Reading a Designed Interface, One Swap at a Time

The target is a bacterial VapC family toxin from a type II toxin-antitoxin system. Proteins of this family are typically RNA-cutting enzymes held in check by a partner antitoxin. The binder is an 83-residue minibinder made of four helices. Every structure and every outcome described here comes from a structure prediction model, not from a laboratory measurement.

Target sequence: MIFLDTNVLIYASDLESPFHRWSVETIVRHVAGDGAMINPVVLAEICLGDARPEVAADTIRSWGIEIVDLPVACTESCARAYNAFRAARKKTKGPAAPAMPLPDFFIGAHAEVLRIPVATADLGRYRGYFPNLKLLAPSNA

Starting design: SKELFEKFMSQFNEKEKEIIEEVVEKVKEKLEEDDDDDDDDDDELIDIIYDAVEEYYKKHGLNNLTLLMSAVLQQFLFQLENR

Modelled complex:
Amino acid sequence: MIFLDTNVLIYASDLESPFHRWSVETIVRHVAGDGAMINPVVLAEICLGDARPEVAADTIRSWGIEIVDLPVACTESCARAYNAFRAARKKTKGPAAPAMPLPDFFIGAHAEVLRIPVATADLGRYRGYFPNLKLLAPSNA
Amino acid sequence: SKELFEKFMSQFNEKEKEIIEEVVEKVKEKLEEDDDDDDDDDDELIDIIYDAVEEYYKKHGLNNLTLLMSAVLQQFLFQLENR
């Protein structure tokens, strides 16, 4: 089972992206094998950029991708990762952290609770806040 | 399983199923031409399928490259298991 980050779905639909081929092959390999999934947070991000948000879930499911609801257990992992992010920004005197966790904290927390890897073209989203999370990325990321 | 495969394939119309079968046969031909007994990893198979699907995607104007590629791979693997 692989957890797909939002950027993998976006690049699979973007023929001009340098990550297009990798994104398509990653989705297809796992759909045909051990499975591929997203959650409602990924789906919401796709809907924000989609011309037809009302059919986005059905389109994603038609690709063989499973849409899995967030378990309550994600809240503890998300809070830990967000608190680590806040502490790191305070230490460097960066801008104040947002009042709410960013979407990638819910994605990372969900994959961490299920103990499955995340496929992403942007390792930096997860590496600093989910140190035990296995990441699958293209070589040019 | 056969039930999951048939459910997945039921989303395609007859014309789309014909295209998927044509691409599967082209993939089989390419694998026979290579006569590559020392390379059996999934990356080579995936690359062959991607190139064949991309050719048909451009020719037939199918809506989604990822969906066509997934259909071709799943049908190819199903045929290998049930030959």

The starting design has no settled place on the target: the model gives no pose it trusts, so none of its side chains can be assigned a partner. It is the first incumbent. Each mutant below is built from the incumbent of the moment, and its swaps carry forward only if it takes over that role.

1. What happens when Y50->F on helix 3 removes a hydroxyl, and M69->I on helix 4 exchanges a flexible greasy side chain for a branched one? Result: the mutant ranks lower than the starting design, which remains the incumbent. Neither version has a trustworthy pose, so there are no contacts to explain the drop.

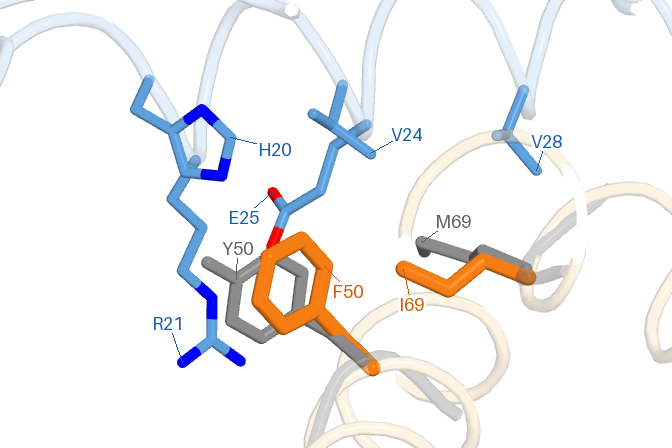
Y50->F and M69->I, with the old side chains in gray, the new ones in orange and target residues H20, R21, V24, E25 and V28 in blue. Throughout, dashed lines are the polar contacts of just the one model drawn; the text follows the consensus of the predictions, so the two can differ.

2. Can helix 4 use a different pair of greasy side chains, with M69->V + L73->F? Result: predicted binding is far stronger, and this mutant becomes the incumbent. A confident pose appears, in which V69 rests against the target's V24 and V28, while F73 covers V28 and A32. A compact valine beside a broad aromatic ring probably suits this greasy patch, though the two swaps arrive together and can't be ranked.

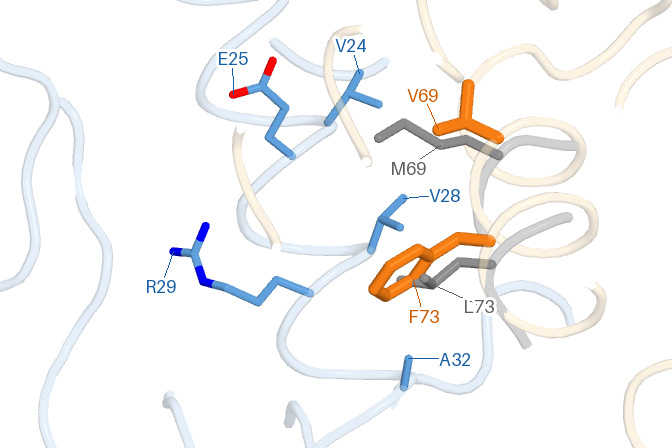
M69->V and L73->F beside target residues V24, E25, V28, R29 and A32.

3. How does the design respond to E32->K on helix 2, D47->S on helix 3 and Q74->N on helix 4? Result: the mutant scores far below the incumbent, which stays. D47 had a salt bridge and a backbone hydrogen bond to the target's R21, with the like-charged E25 close by; S47 keeps the backbone bond and adds a side-chain one, but has no charge. N74 loses most of Q74's contact with A32, perhaps because it is shorter. K32 meets nothing steadily, and L65 gains contacts with H20 and V24 that don't rescue the result.

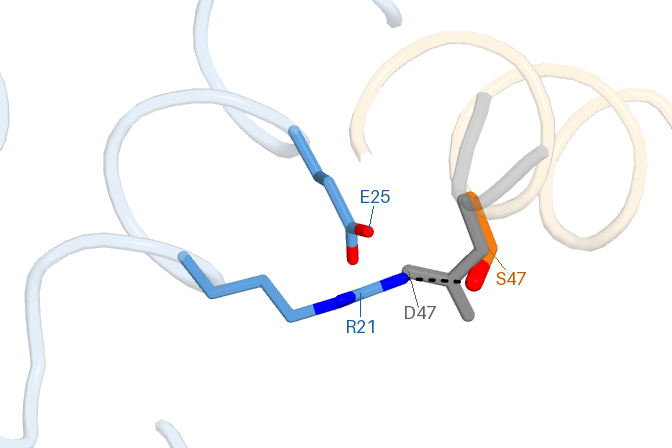
D47->S beside target residues R21 and E25.

4. What do D42->E on helix 3 and S70->G on helix 4 do, one lengthening an acid and the other deleting a side chain? Result: predicted affinity decreases sharply, and the incumbent is unchanged. Position 42 has no steady partner before or after. S70 had rested on the target's V28, and G70 hardly reaches it, as expected with no side chain; I46 loses its contact with V28 too. The thinner contact fits the drop but doesn't prove its cause.

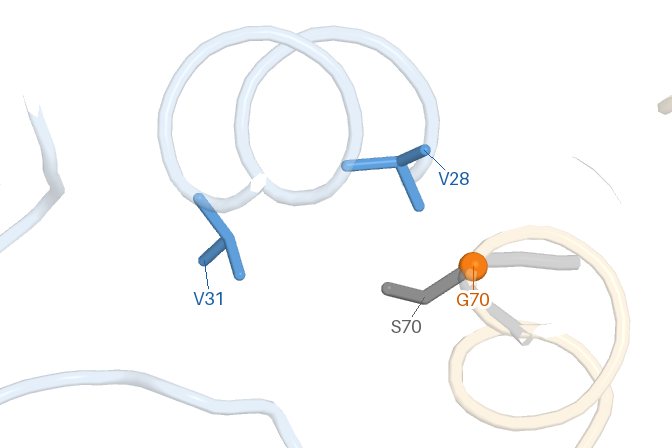
S70->G beside target residues V28 and V31.

5. Does helix 4 need its bulk, or will F73->A + L77->I do? Result: the pair is predicted to be very harmful, so the incumbent holds. F73 had covered V28 and A32, while L77 only grazed A32. With both changed, the confident pose disappears. Alanine is probably too small to replace the ring, although L77->I may contribute.

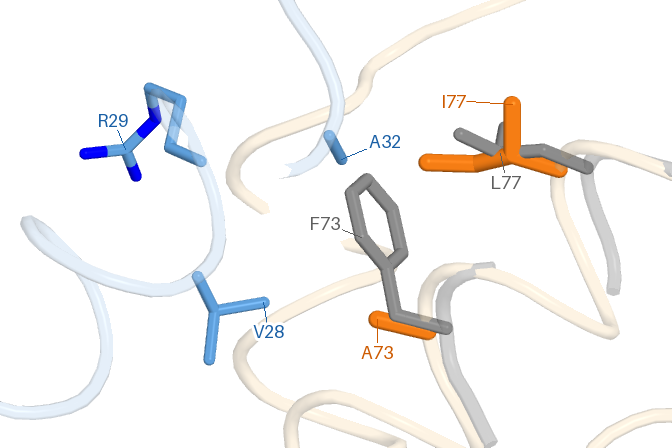
F73->A and L77->I beside target residues V28, R29 and A32.

6. Can methionine stand in at two positions, with D43->M on helix 3 and F73->M on helix 4, alongside Y57->F on helix 3? Result: the mutant ranks much lower and is dropped. M43 gives up D43's salt bridge with the target's R29, and M73 keeps V28 but loses A32. F57 gains a contact with L15, while I46 and Y50 lose contacts with R29 and H20. Losing a negative charge opposite an arginine is a likely part of the cost.

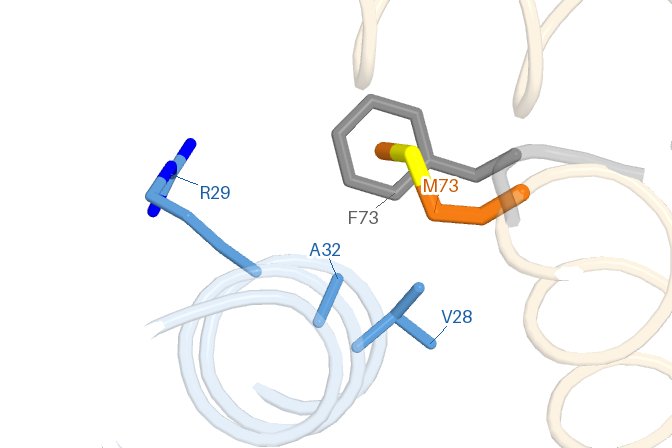
F73->M beside target residues V28, R29 and A32.

7. What if the large and small greasy residues on helix 4 trade places, V69->F + F73->L, while D47->Y changes helix 3? Result: predicted binding is much weaker, and the incumbent stays. The model finds no trustworthy pose, so V69's hold on V24 and V28, F73's on V28 and A32, and D47's bonds to R21 all vanish. Phenylalanine may be too bulky at 69, but three swaps together leave that open.

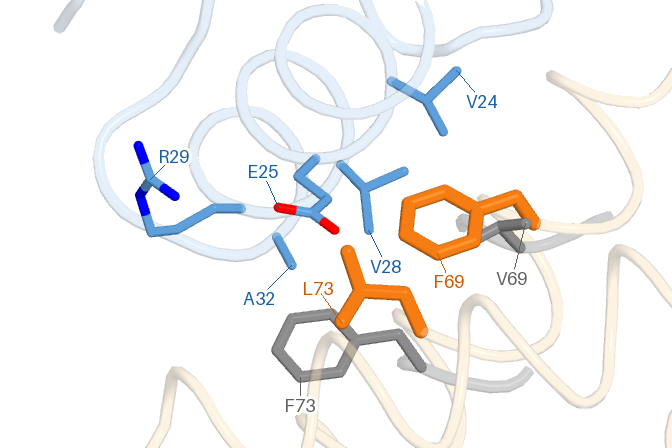
V69->F and F73->L, laid onto the earlier design's pose, beside target residues V24, E25, V28, R29 and A32.

8. Can Y50 on helix 3 become an acid, and L67 on helix 4 shrink, in Y50->E + L67->A? Result: this mutant falls far below the incumbent and goes no further. Y50 had been hydrogen-bonded to H20 and nestled against H20, R21 and V24; L67 had covered W63. Neither contact survives, as the pose is lost. Glutamate has no aromatic ring, and alanine offers little surface, so both could matter.

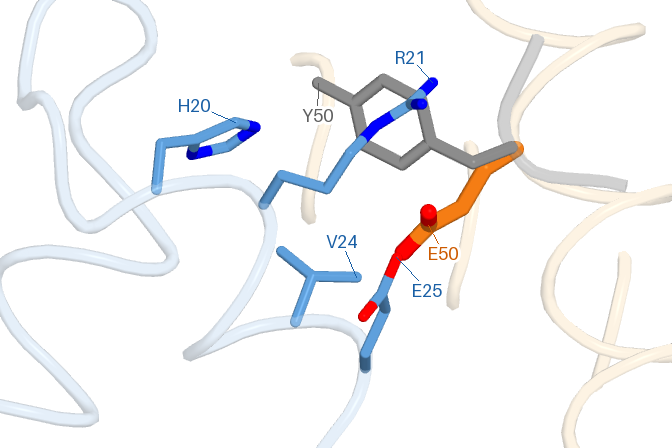
Y50->E beside target residues H20, R21, V24 and E25.

9. What do two added charges do, N64->D in the loop before helix 4 and L77->K near that helix's end? Result: predicted affinity increases, and the mutant becomes the incumbent. D64 keeps N64's contact with the target's W63 and adds a hydrogen bond to it. K77 gives up only a faint touch on A32, and T66 loses its contact with V24. The new bond is a plausible source of the gain, but L77->K came with it.

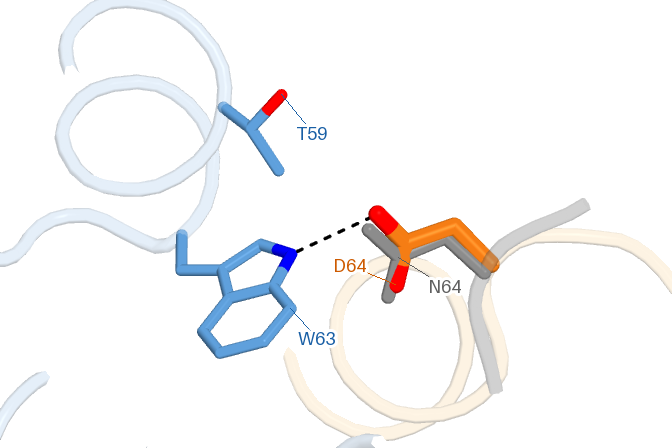
N64->D beside target residues T59 and W63.

10. Is a neutral look-alike enough in D47->N on helix 3, with L67->F enlarging a side chain on helix 4? Result: the mutant is predicted to be much worse, and the incumbent stands. N47 keeps the backbone hydrogen bond to R21 and replaces the salt bridge with a side-chain hydrogen bond. F67 still covers W63 and adds S62, while D43 loses its packing against R29. More contact at 67 clearly doesn't guarantee a better prediction; the larger ring may fit poorly.

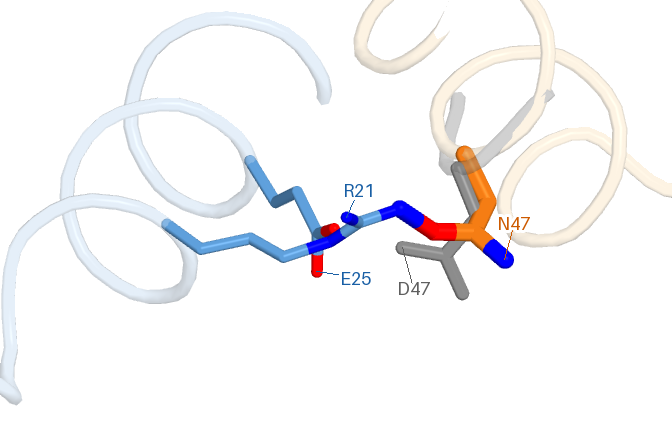
D47->N beside target residues R21 and E25.

11. How much do small changes of shape and polarity matter on helix 4, in L67->I + F73->Y? Result: a great deal, since the mutant ranks far below the incumbent and is set aside. Yet Y73 still covers V28 and A32, and I67 holds W63 while adding S62. Only D43's packing against R29 is lost. The contacts don't account for so large a drop; a polar hydroxyl in greasy surroundings is one possible reason.

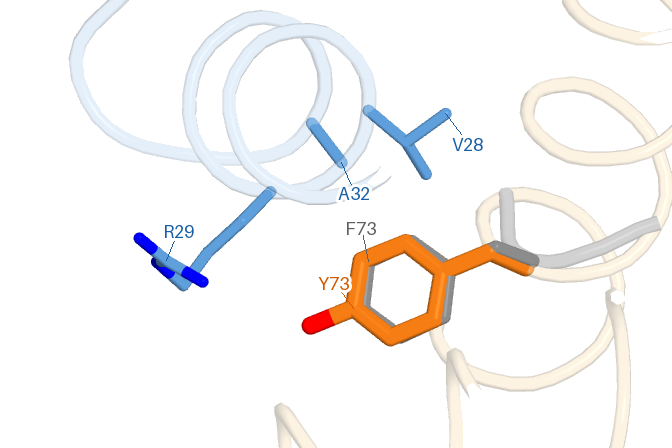
F73->Y beside target residues V28, R29 and A32.

12. Can three positions turn greasier or change their greasy shape at once: F8->L on helix 1, D51->F on helix 3 and Q74->L on helix 4? Result: predicted binding is far weaker, with no confident pose, so nothing is kept. F8 had lightly touched S62, W63 and G64, D51 had formed a salt bridge with R21, and Q74 had rested on A32. Removing the acid that faces R21 is a likely problem, though not separable from the rest.

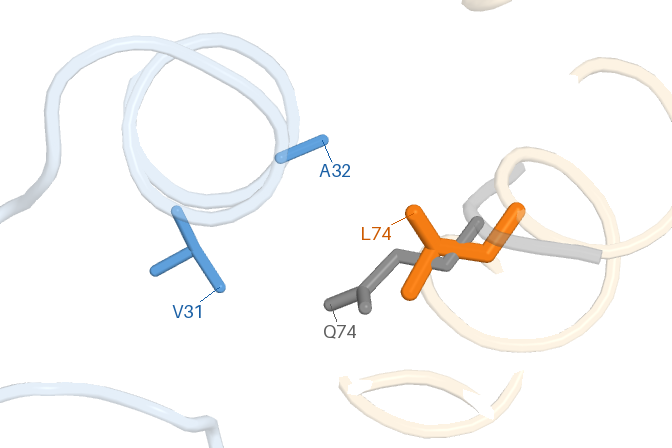
Q74->L beside target residues V31 and A32.

13. What follows from F8->A on helix 1, D47->Y on helix 3 and L67->Q on helix 4? Result: the trio is predicted to be very harmful, and the incumbent remains. The pose dissolves, taking with it F8's light touch near W63, D47's bonds to R21 and L67's cover over W63. Polar glutamine is probably a poor substitute for leucine against that tryptophan, but all three swaps are suspects.

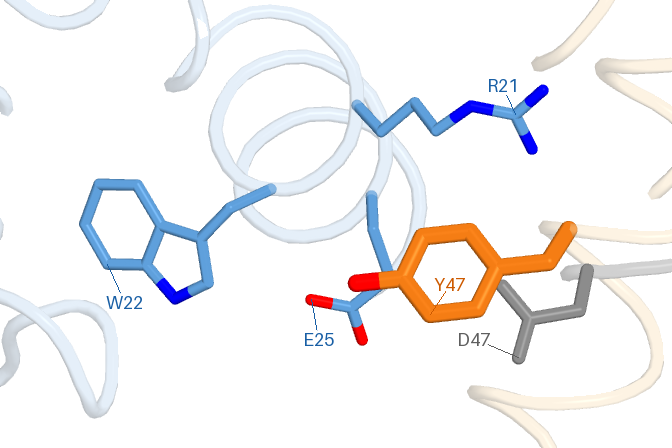
D47->Y beside target residues R21, W22 and E25.

14. What do D47->S and I49->T on helix 3 do when joined by T66->V at the start of helix 4? Result: the mutant scores above the incumbent and replaces it. S47 keeps a backbone and a side-chain hydrogen bond to R21, without the salt bridge but also without a negative charge near E25. V66 keeps T66's contact with W63 and adds V24 and I27. T49 has no steady partner, and D43 loses its packing on R29. Valine's greasier surface probably helps, though no swap is isolated.

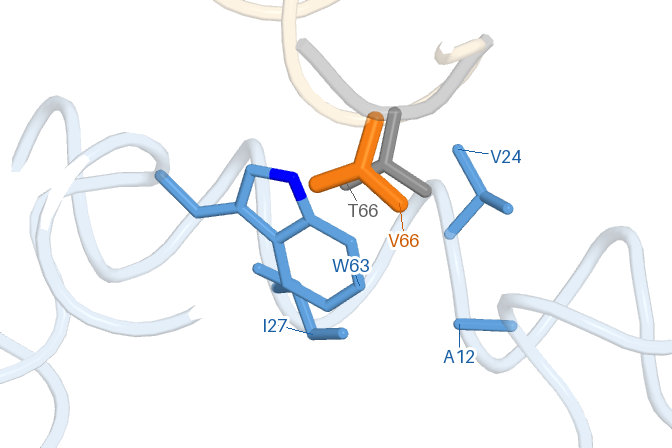
T66->V beside target residues A12, V24, I27 and W63.

15. Can the design take S1->W at its very start, plus L67->V and S70->E on helix 4? Result: it ranks far lower, and the incumbent stays. W1 finds no steady partner. V67 only grazes S62 and W63, where L67 had sat firmly on W63, while E70 keeps V28 and adds V31. The smaller side chain at 67 and a charge set against valines are both reasonable suspects.

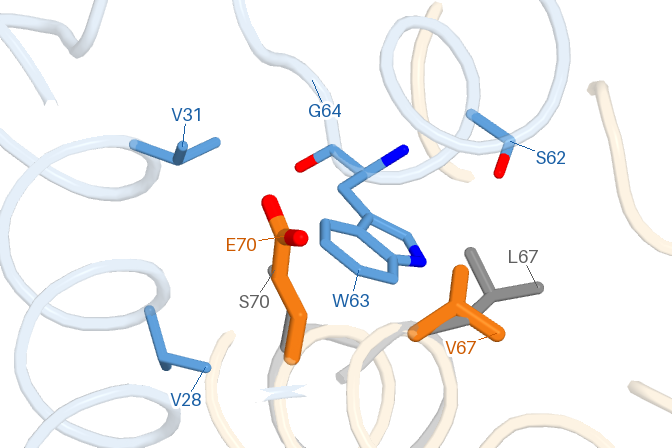
L67->V and S70->E beside target residues V28, V31, S62, W63 and G64.

16. What if two helix 4 side chains are trimmed, S70->G + Q74->N, while E55->K reverses a charge on helix 3? Result: predicted affinity falls steeply, and the mutant is dropped. G70 hardly meets V28, N74 hardly meets A32, and I46 loses V28. K55, like E55, has no steady partner. Thinner contact along helix 4 fits the result, without saying which swap matters most.

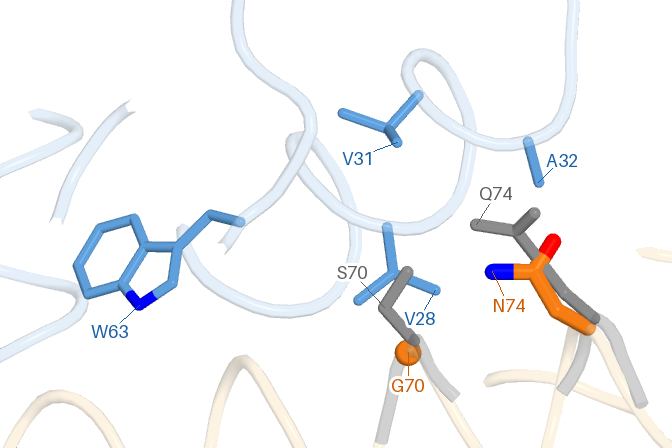
S70->G and Q74->N beside target residues V28, V31, A32 and W63.

17. Are close substitutes good enough in D43->N and S47->H on helix 3, with V66->A on helix 4? Result: no, predicted binding is much weaker and the incumbent holds. N43 exchanges the salt bridge with R29 for a hydrogen bond. H47 keeps its backbone bond to R21, but its side chain now bonds to E25 instead. A66 loses I27 while keeping V24 and W63. Less charge and less greasy surface could each contribute.

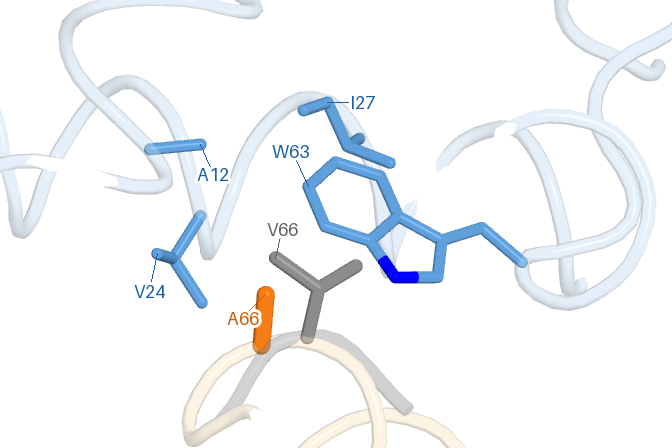
V66->A beside target residues A12, V24, I27 and W63.

18. What happens when D42->E on helix 3 and S70->G on helix 4 are joined by L68->F, also on helix 4? Result: the trio is predicted to be helpful, and it becomes the incumbent. E42 now brushes the target's R29, but G70 nearly loses V28, I46 loses it altogether, and F68 has no steady partner. Elsewhere, F8 settles on G64, and V66 trades V24 for A12. These contacts don't clearly explain the gain.

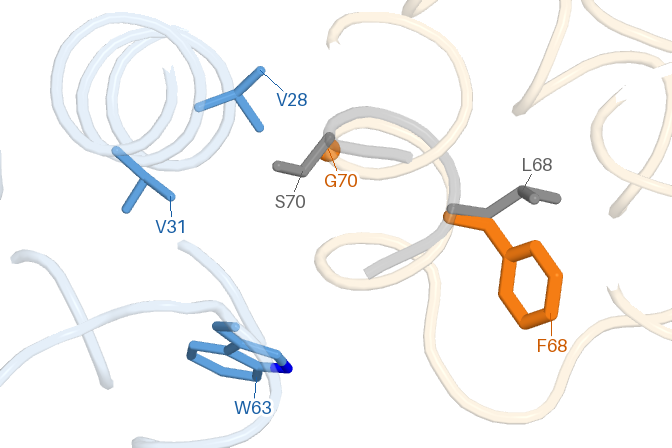
L68->F and S70->G beside target residues V28, V31 and W63.

That last mutant is the best design overall, ranked far above the start and with a confident predicted interface.

Final design: SKELFEKFMSQFNEKEKEIIEEVVEKVKEKLEEDDDDDDDDEDELISITYDAVEEYYKKHGLNDLVLFVGAVFQQFKFQLENR

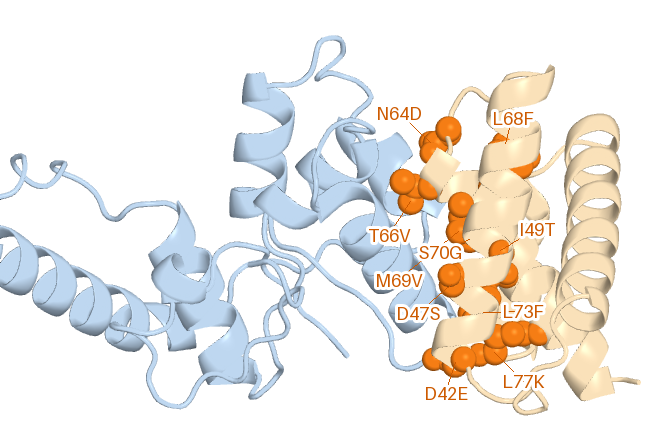
The whole final complex, with the target in pale blue, the binder in pale orange and the side chains that differ from the start as orange spheres.

What does this target want from a binder? The predictions favor a greasy strip on helix 4, flanked by charged and polar contacts from helix 3. F73 lies on the target's V28 and A32, and alanine, methionine, leucine and tyrosine there all appear in losing mutants. V69 fits against V24 and V28; phenylalanine there coincides with a lost pose. L67 covers W63, and none of its five tested replacements, larger, smaller or polar, appears in a winner. V66 adds greasy contact with A12 and W63, while F8 supports the W63 end.

On helix 3, the predictions favor acids facing arginines: D43 with R29 and D51 with R21. Y50 offers both a ring and a hydrogen bond to H20. Position 47 is more forgiving, because serine appears in both a losing and a winning mutant, while asparagine, tyrosine and histidine appear only in losers. In the loop, D64 bonds to W63, and on helix 4, Q74 reaches A32 better than asparagine does.

The predictions advise against shrinking the greasy contacts, putting bulk at 69 or removing the acids at 43 and 51. Almost all of this rests on swaps made together, so each lesson is a lead, not a proof. Position 70 is the clearest warning: glycine there appears in two losing mutants and in the final design.